Researcher: An arginine stands out on a helix of this site, with histidines and a strand nearby. The target is a BolA family transcriptional regulator from Alphaproteobacteria: MPIEYDTLYKAIANGFPNSKIELVDTVGDNNHYQVKITSEKFNKLSRVNQHKLVHEILKDCLGTDLHALSIQTFKT

The starting design is a 73-residue minibinder: SRDEDAIANALDVHEEAVRMFRERGNPHYEASRAAFRTFRSMVENGADARFLVLLGQAILTTFLRILIDADNQ

Co-folded model of the target and the binder:
């Protein structure tokens, strides 16, 4: 399901305030994205739990379409 | 490249997720292990990178959702 770049970016930024967000529309179709998130929220979490947190934050925005978003998480 | 970084990350996270499934005795452990091994094999065999990015994320999303639902039980 397509989502506008700015809508997705704002959803991520809202869940990860004061964080570095690099969001790319990889095809230019508003339907396939890759994101790199660097956040203090990840510093005490395992990599799996970092990804779980992203999924929980974005579920209202993307619902079941989270598989169209490639996610990479980084500690500060 | 961007796709290579995403694929490497997906392998890493998926392997860790499979380990978590095993350690917690989740009934989906064997499915998660089989999916990871299939994905890893496709990476090793040089499958199309863009396809692997999409596949890797789809598999990971499926198993992460299962872990989230188990935590909420």

How do they meet?

Modeller: All structures and binding outcomes here are computed predictions, not measurements. The binder's first helix lies against the target's Arg47, Val48 and His51 and reaches its strands at Gln34 and Gln72. The binder's third helix covers the target's Lys52, His55 and His67.

Researcher: Is binding gained or reduced by mutating the binder's Ala6 to Leu?

Modeller: Reduced, in the prediction. On the first helix, alanine only grazes the target's Gln34, Ser70 and Gln72. Leucine presses against them, but binder Leu54 loses target His32, so the added bulk may disturb the fit elsewhere.

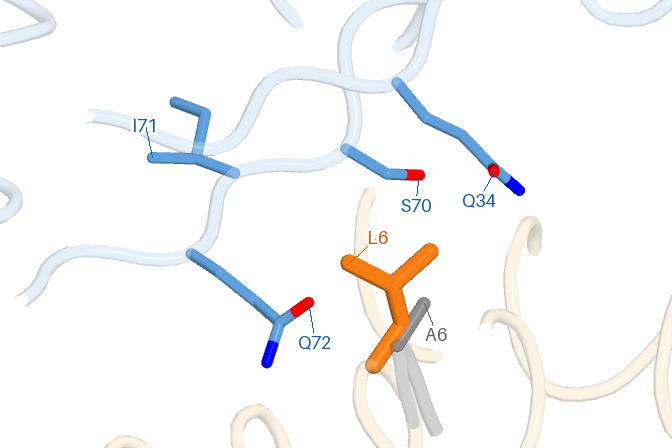
Ala6 to Leu, with the old side chain gray, the new one orange, and target Gln34, Ser70, Ile71 and Gln72 blue. Each close-up shows one of several predicted models, with close polar atoms joined by dashes; some don't hold up in repeat predictions, and the text doesn't count them.

Researcher: Does Glu16 to Ile make a better binder than the running best?

Modeller: No, a far poorer one is predicted. Isoleucine keeps this first-helix position against target Arg47 and adds Val48. It also removes a negative charge beside the arginine, which probably matters more than the extra hydrophobic contact.

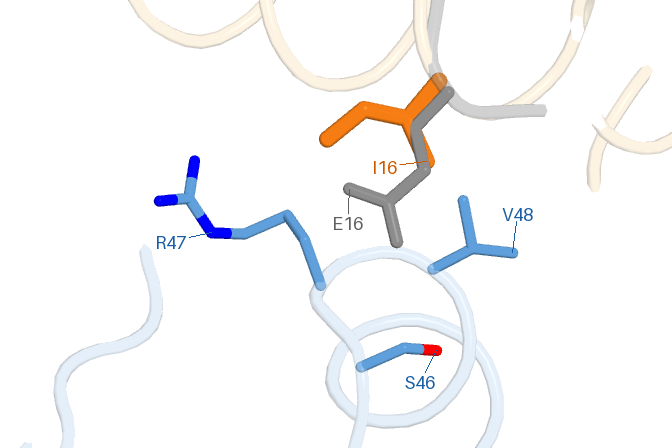
Glu16 to Ile, with target Ser46, Arg47 and Val48.

Researcher: Does Asn9 to Glu reduce affinity?

Modeller: No, it raises predicted affinity, and this candidate becomes the running best. Asparagine, on the first helix, touches target Gln72 and hydrogen-bonds to the Ile71 backbone. Glutamate trades that bond for a salt bridge to target Arg47 and hydrogen bonds to His51 and the Thr73 backbone. Its charge and reach seem to let it link the target's helix and strand.

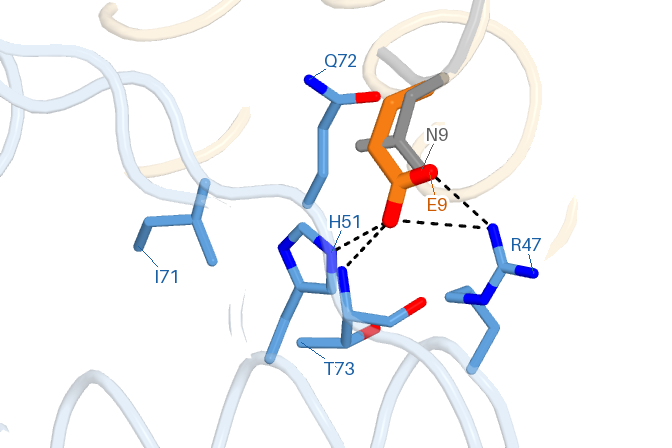
Asn9 to Glu, with target Arg47, His51 and Thr73.

Researcher: Is binding gained or reduced with Arg50 to Leu?

Modeller: Neither; predicted binding is about the same, so the arginine stays. From the third helix it merely brushes target Thr26 and Val27, and leucine makes no lasting contact.

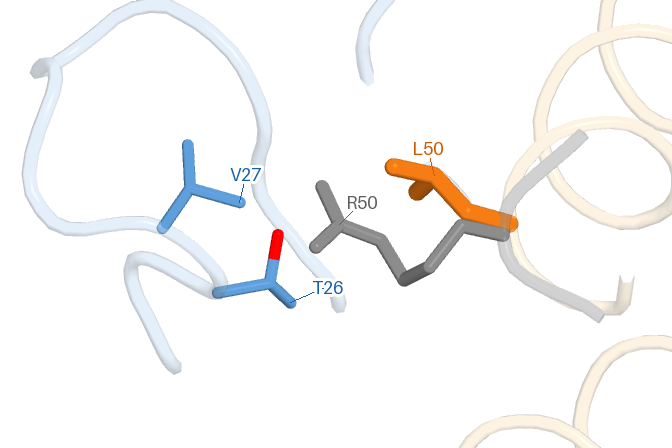
Arg50 to Leu, with target Thr26 and Val27.

Researcher: Does the candidate with Asp5 to Gln and Ala6 to Tyr bind better than the running best?

Modeller: No, they are modelled as on par, and neither mutation is kept. Both original residues hardly reach the target. Glutamine hydrogen-bonds to target Lys36, while tyrosine lies across the strands and bonds to the Val35 backbone. These contacts don't explain the lack of improvement.

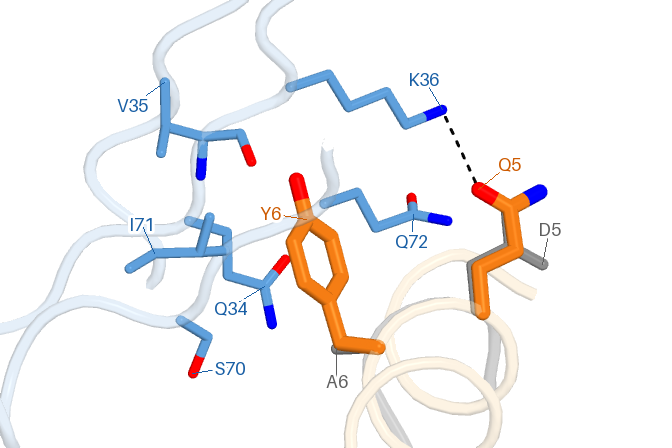
Asp5 to Gln and Ala6 to Tyr, with target Val35, Lys36 and Gln72.

Researcher: Does Arg50 to Lys reduce affinity?

Modeller: No, computed affinity is roughly unchanged, and the mutation is dropped. Lysine keeps the charge but loses the faint contact with target Thr26 and Val27. As with leucine, little seems to depend on this position.

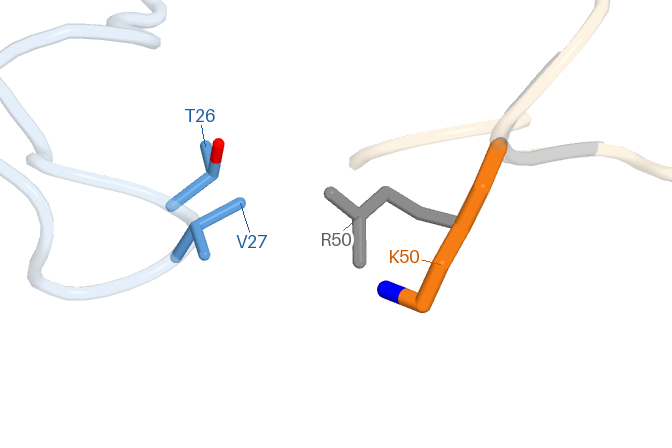
Arg50 to Lys, with target Thr26 and Val27.

Researcher: Is binding gained or reduced with Glu9 to Asp and Leu60 to Phe?

Modeller: Reduced, as modelled. Phenylalanine, on the third helix, meets target His51 more fully than leucine does. Aspartate keeps the salt bridge to target Arg47 but loses the bonds to His51 and Thr73. It may be too short, though either mutation could contribute.

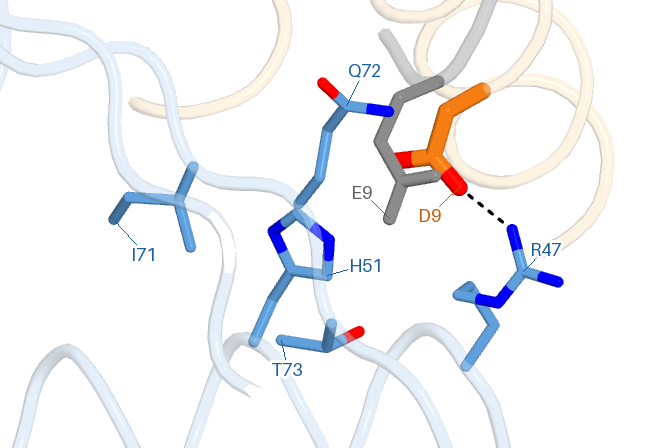
Glu9 to Asp, with target Arg47, His51 and Thr73.

Researcher: Do Arg2 to Asn and Val13 to Gln improve on the running best?

Modeller: No, predicted binding is much poorer. Asparagine gives up the arginine's contacts with target Val24 and Gln34. Valine nestles among target Arg47, Val48 and His51, whereas glutamine leaves Arg47 and hydrogen-bonds to His51. The binder shifts, and its Glu9 loses that histidine, perhaps through competition with the glutamine.

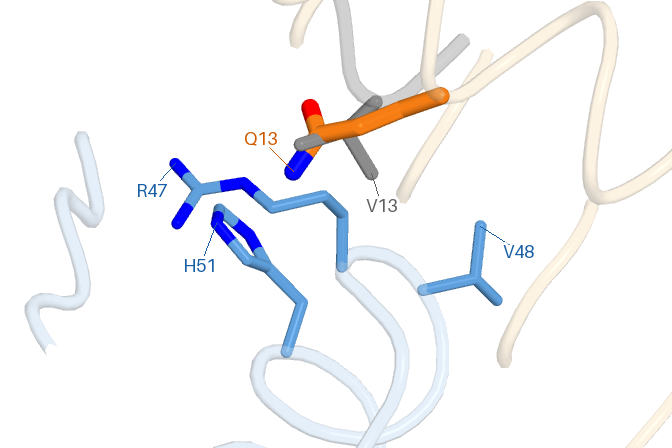
Val13 to Gln, with target Arg47, Val48 and His51.

Researcher: Do Asp3 to Asn and Thr62 to Glu reduce affinity?

Modeller: No, they raise it in the prediction, and both join Glu9 in the running best. Binder position 3 hydrogen-bonds to target Gln34 either way, and neither residue at 62 holds any target contact. Along the binder's third helix, however, Gln57 gains a hydrogen bond to target His55, Ala58 meets target His67, and Leu60 meets target His51. That helix may seat better, but neither mutation can be credited alone.

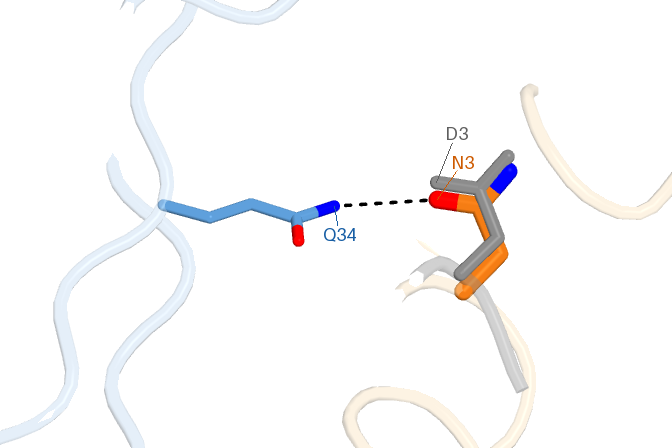
Asp3 to Asn, with target Gln34.

Researcher: Is binding gained or reduced with Arg2 to Pro and Ser41 to Asp?

Modeller: Predicted binding is reduced. Arginine rests on target Val24 and Gln34, while proline only skims Gln34 and Gln72. Binder position 41, on the second helix, stays off the interface, so losing the arginine is the likelier cause, though unproven.

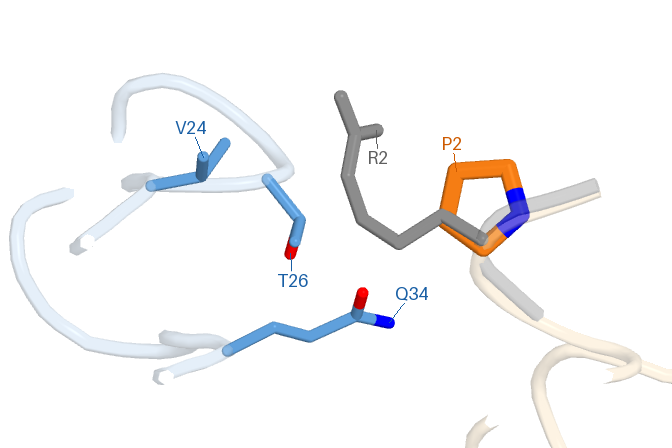
Arg2 to Pro, with target Val24, Thr26 and Gln34.

Researcher: Is the candidate with Asn3 to Ser and Asp5 to Pro a better binder?

Modeller: No, it is expected to be poorer. Serine loses the hydrogen bond to target Gln34, and binder Gln57 loses its bond to target His55. Position 5 remains marginal to the interface, but proline could also unsettle the binder's first helix.

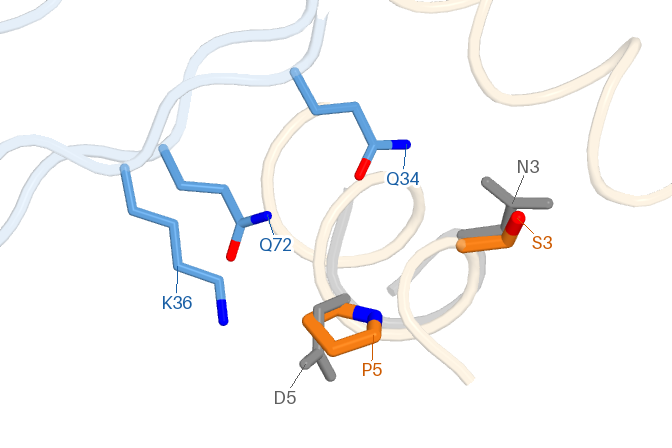
Asn3 to Ser and Asp5 to Pro, with target Gln34, Lys36 and Gln72.

Researcher: Do Arg2 to Gln and Leu64 to Glu reduce affinity?

Modeller: Yes, modelled affinity falls sharply. Glutamine keeps target Gln34 but loses Val24. On the third helix, glutamate retains leucine's contacts with target His51, Lys52 and His55, even adding a bond to the Lys52 backbone. Partly burying a charge may cost more than that bond repays, though the mutations aren't separated.

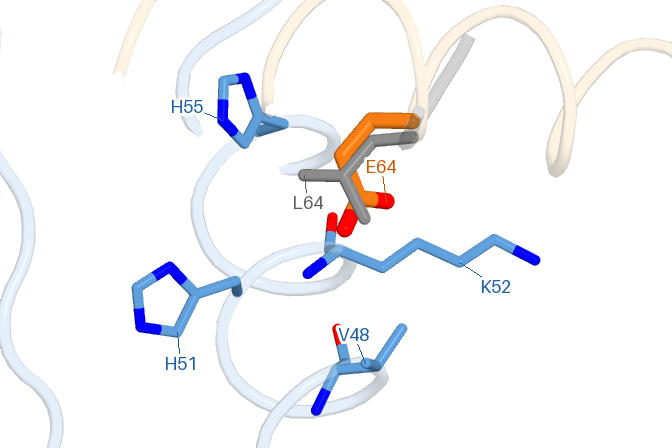
Leu64 to Glu, with target His51, Lys52 and His55.

Researcher: Is binding gained or reduced with Asp5 to Ala and Glu9 to Asp?

Modeller: Greatly reduced, by prediction. Alanine loses only a glancing contact with target Lys36. Binder Asp9 again holds target Arg47 but misses His51 and Thr73, and a new salt bridge from binder Asp12 to that arginine doesn't compensate. Reach again looks important.

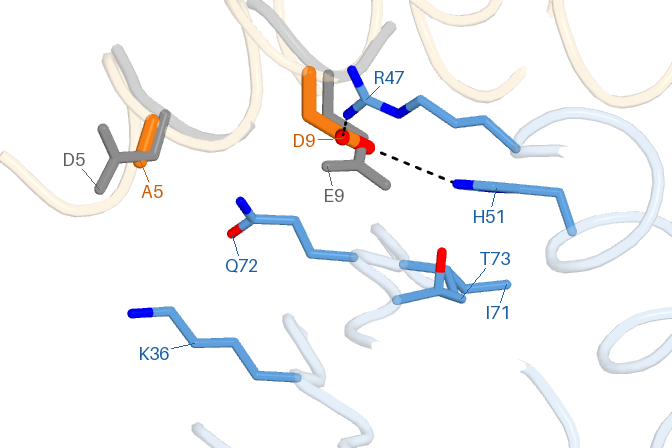
Asp5 to Ala and Glu9 to Asp, with target Lys36, Arg47, His51 and Thr73.

Researcher: Do Asn3 to Ser and Met20 to Ala give a better binder than the running best?

Modeller: No, a far poorer one in the model. Serine again lets go of target Gln34, and alanine, further along the first helix, loses methionine's contact with target Val48. Uncovering that hydrophobic side chain may explain why this candidate fares worse than the earlier one with serine.

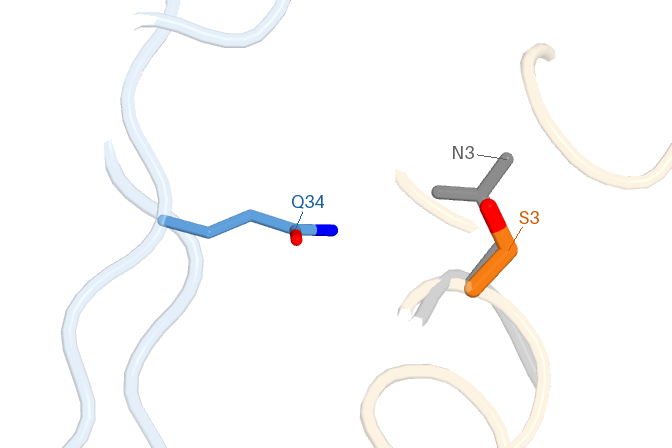
Asn3 to Ser, with target Gln34.

Researcher: Do Val53 to Tyr and Gln57 to Lys reduce affinity?

Modeller: Yes, the predicted loss is large. Both sit on the third helix. Tyrosine engages target Gln34 and Ser70, which valine scarcely reaches, but binder Asn3 loses its bond to Gln34. Lysine gives up glutamine's bond to target His55 and contact with Leu69. Crowding, the new charge or both may be responsible.

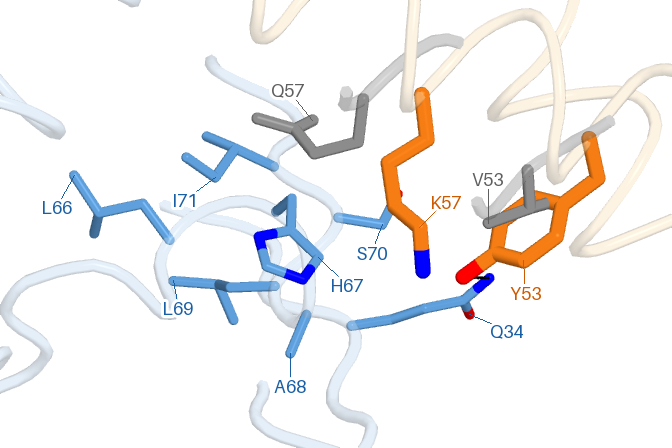
Val53 to Tyr and Gln57 to Lys, with target Gln34, His67, Leu69 and Ser70.

Researcher: Is binding gained or reduced with Glu9 to Asp and Gln57 to Glu?

Modeller: Computed binding is reduced. Binder Glu57 preserves glutamine's contacts, including the bond to target His55. Aspartate bonds to target His51 but loses Arg47, Gln72 and Thr73, suggesting that it cannot span the partners that binder Glu9 holds together.

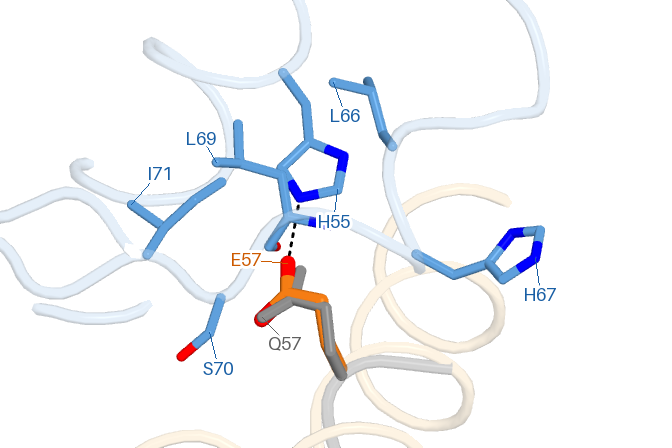
Gln57 to Glu, with target His55, His67, Leu69 and Ser70.

Researcher: Which candidate is best overall?

Modeller: The one carrying Asp3 to Asn, Asn9 to Glu and Thr62 to Glu, predicted to bind far better than the start, with a confidently modelled interface: SRNEDAIAEALDVHEEAVRMFRERGNPHYEASRAAFRTFRSMVENGADARFLVLLGQAILTEFLRILIDADNQ

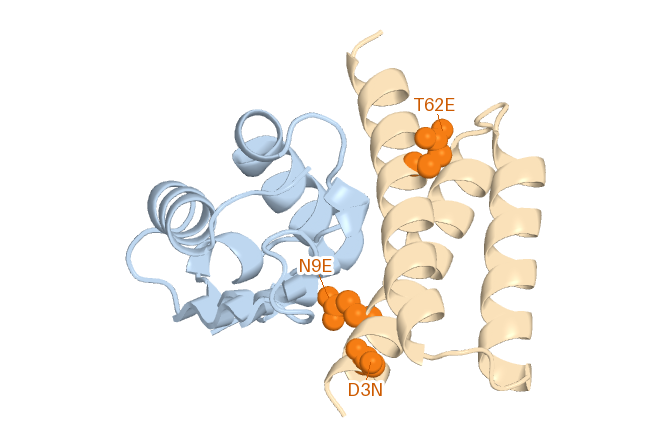
The final complex, with the target pale blue, the binder pale orange and side chains that differ from the start as orange spheres.

Researcher: What does this target want from a binder?

Modeller: The predictions most clearly favor two glutamates on the binder's first helix: Glu9, spanning target Arg47, His51 and Thr73, and Glu16, hydrogen-bonding to target Ser46 and the Val48 backbone.

Paired mutations give less certain support to hydrophobic binder residues Val13, Met20 and Leu64 against the target's helix, a long Arg2 reaching target Val24, and hydrogen bonds from binder Asn3 and Gln57 to target Gln34 and His55 respectively. Binder position 50 appears tolerant.

In the binder, the predictions disfavor leucine at 6, although tyrosine is tolerated alongside Gln5, and isoleucine at 16. They also disfavor candidates that shorten Glu9, Asn3 or Met20, make Val13 or Leu64 polar, put proline early in the first helix, or combine Tyr53 with Lys57. Added contacts alone do not ensure better predicted binding.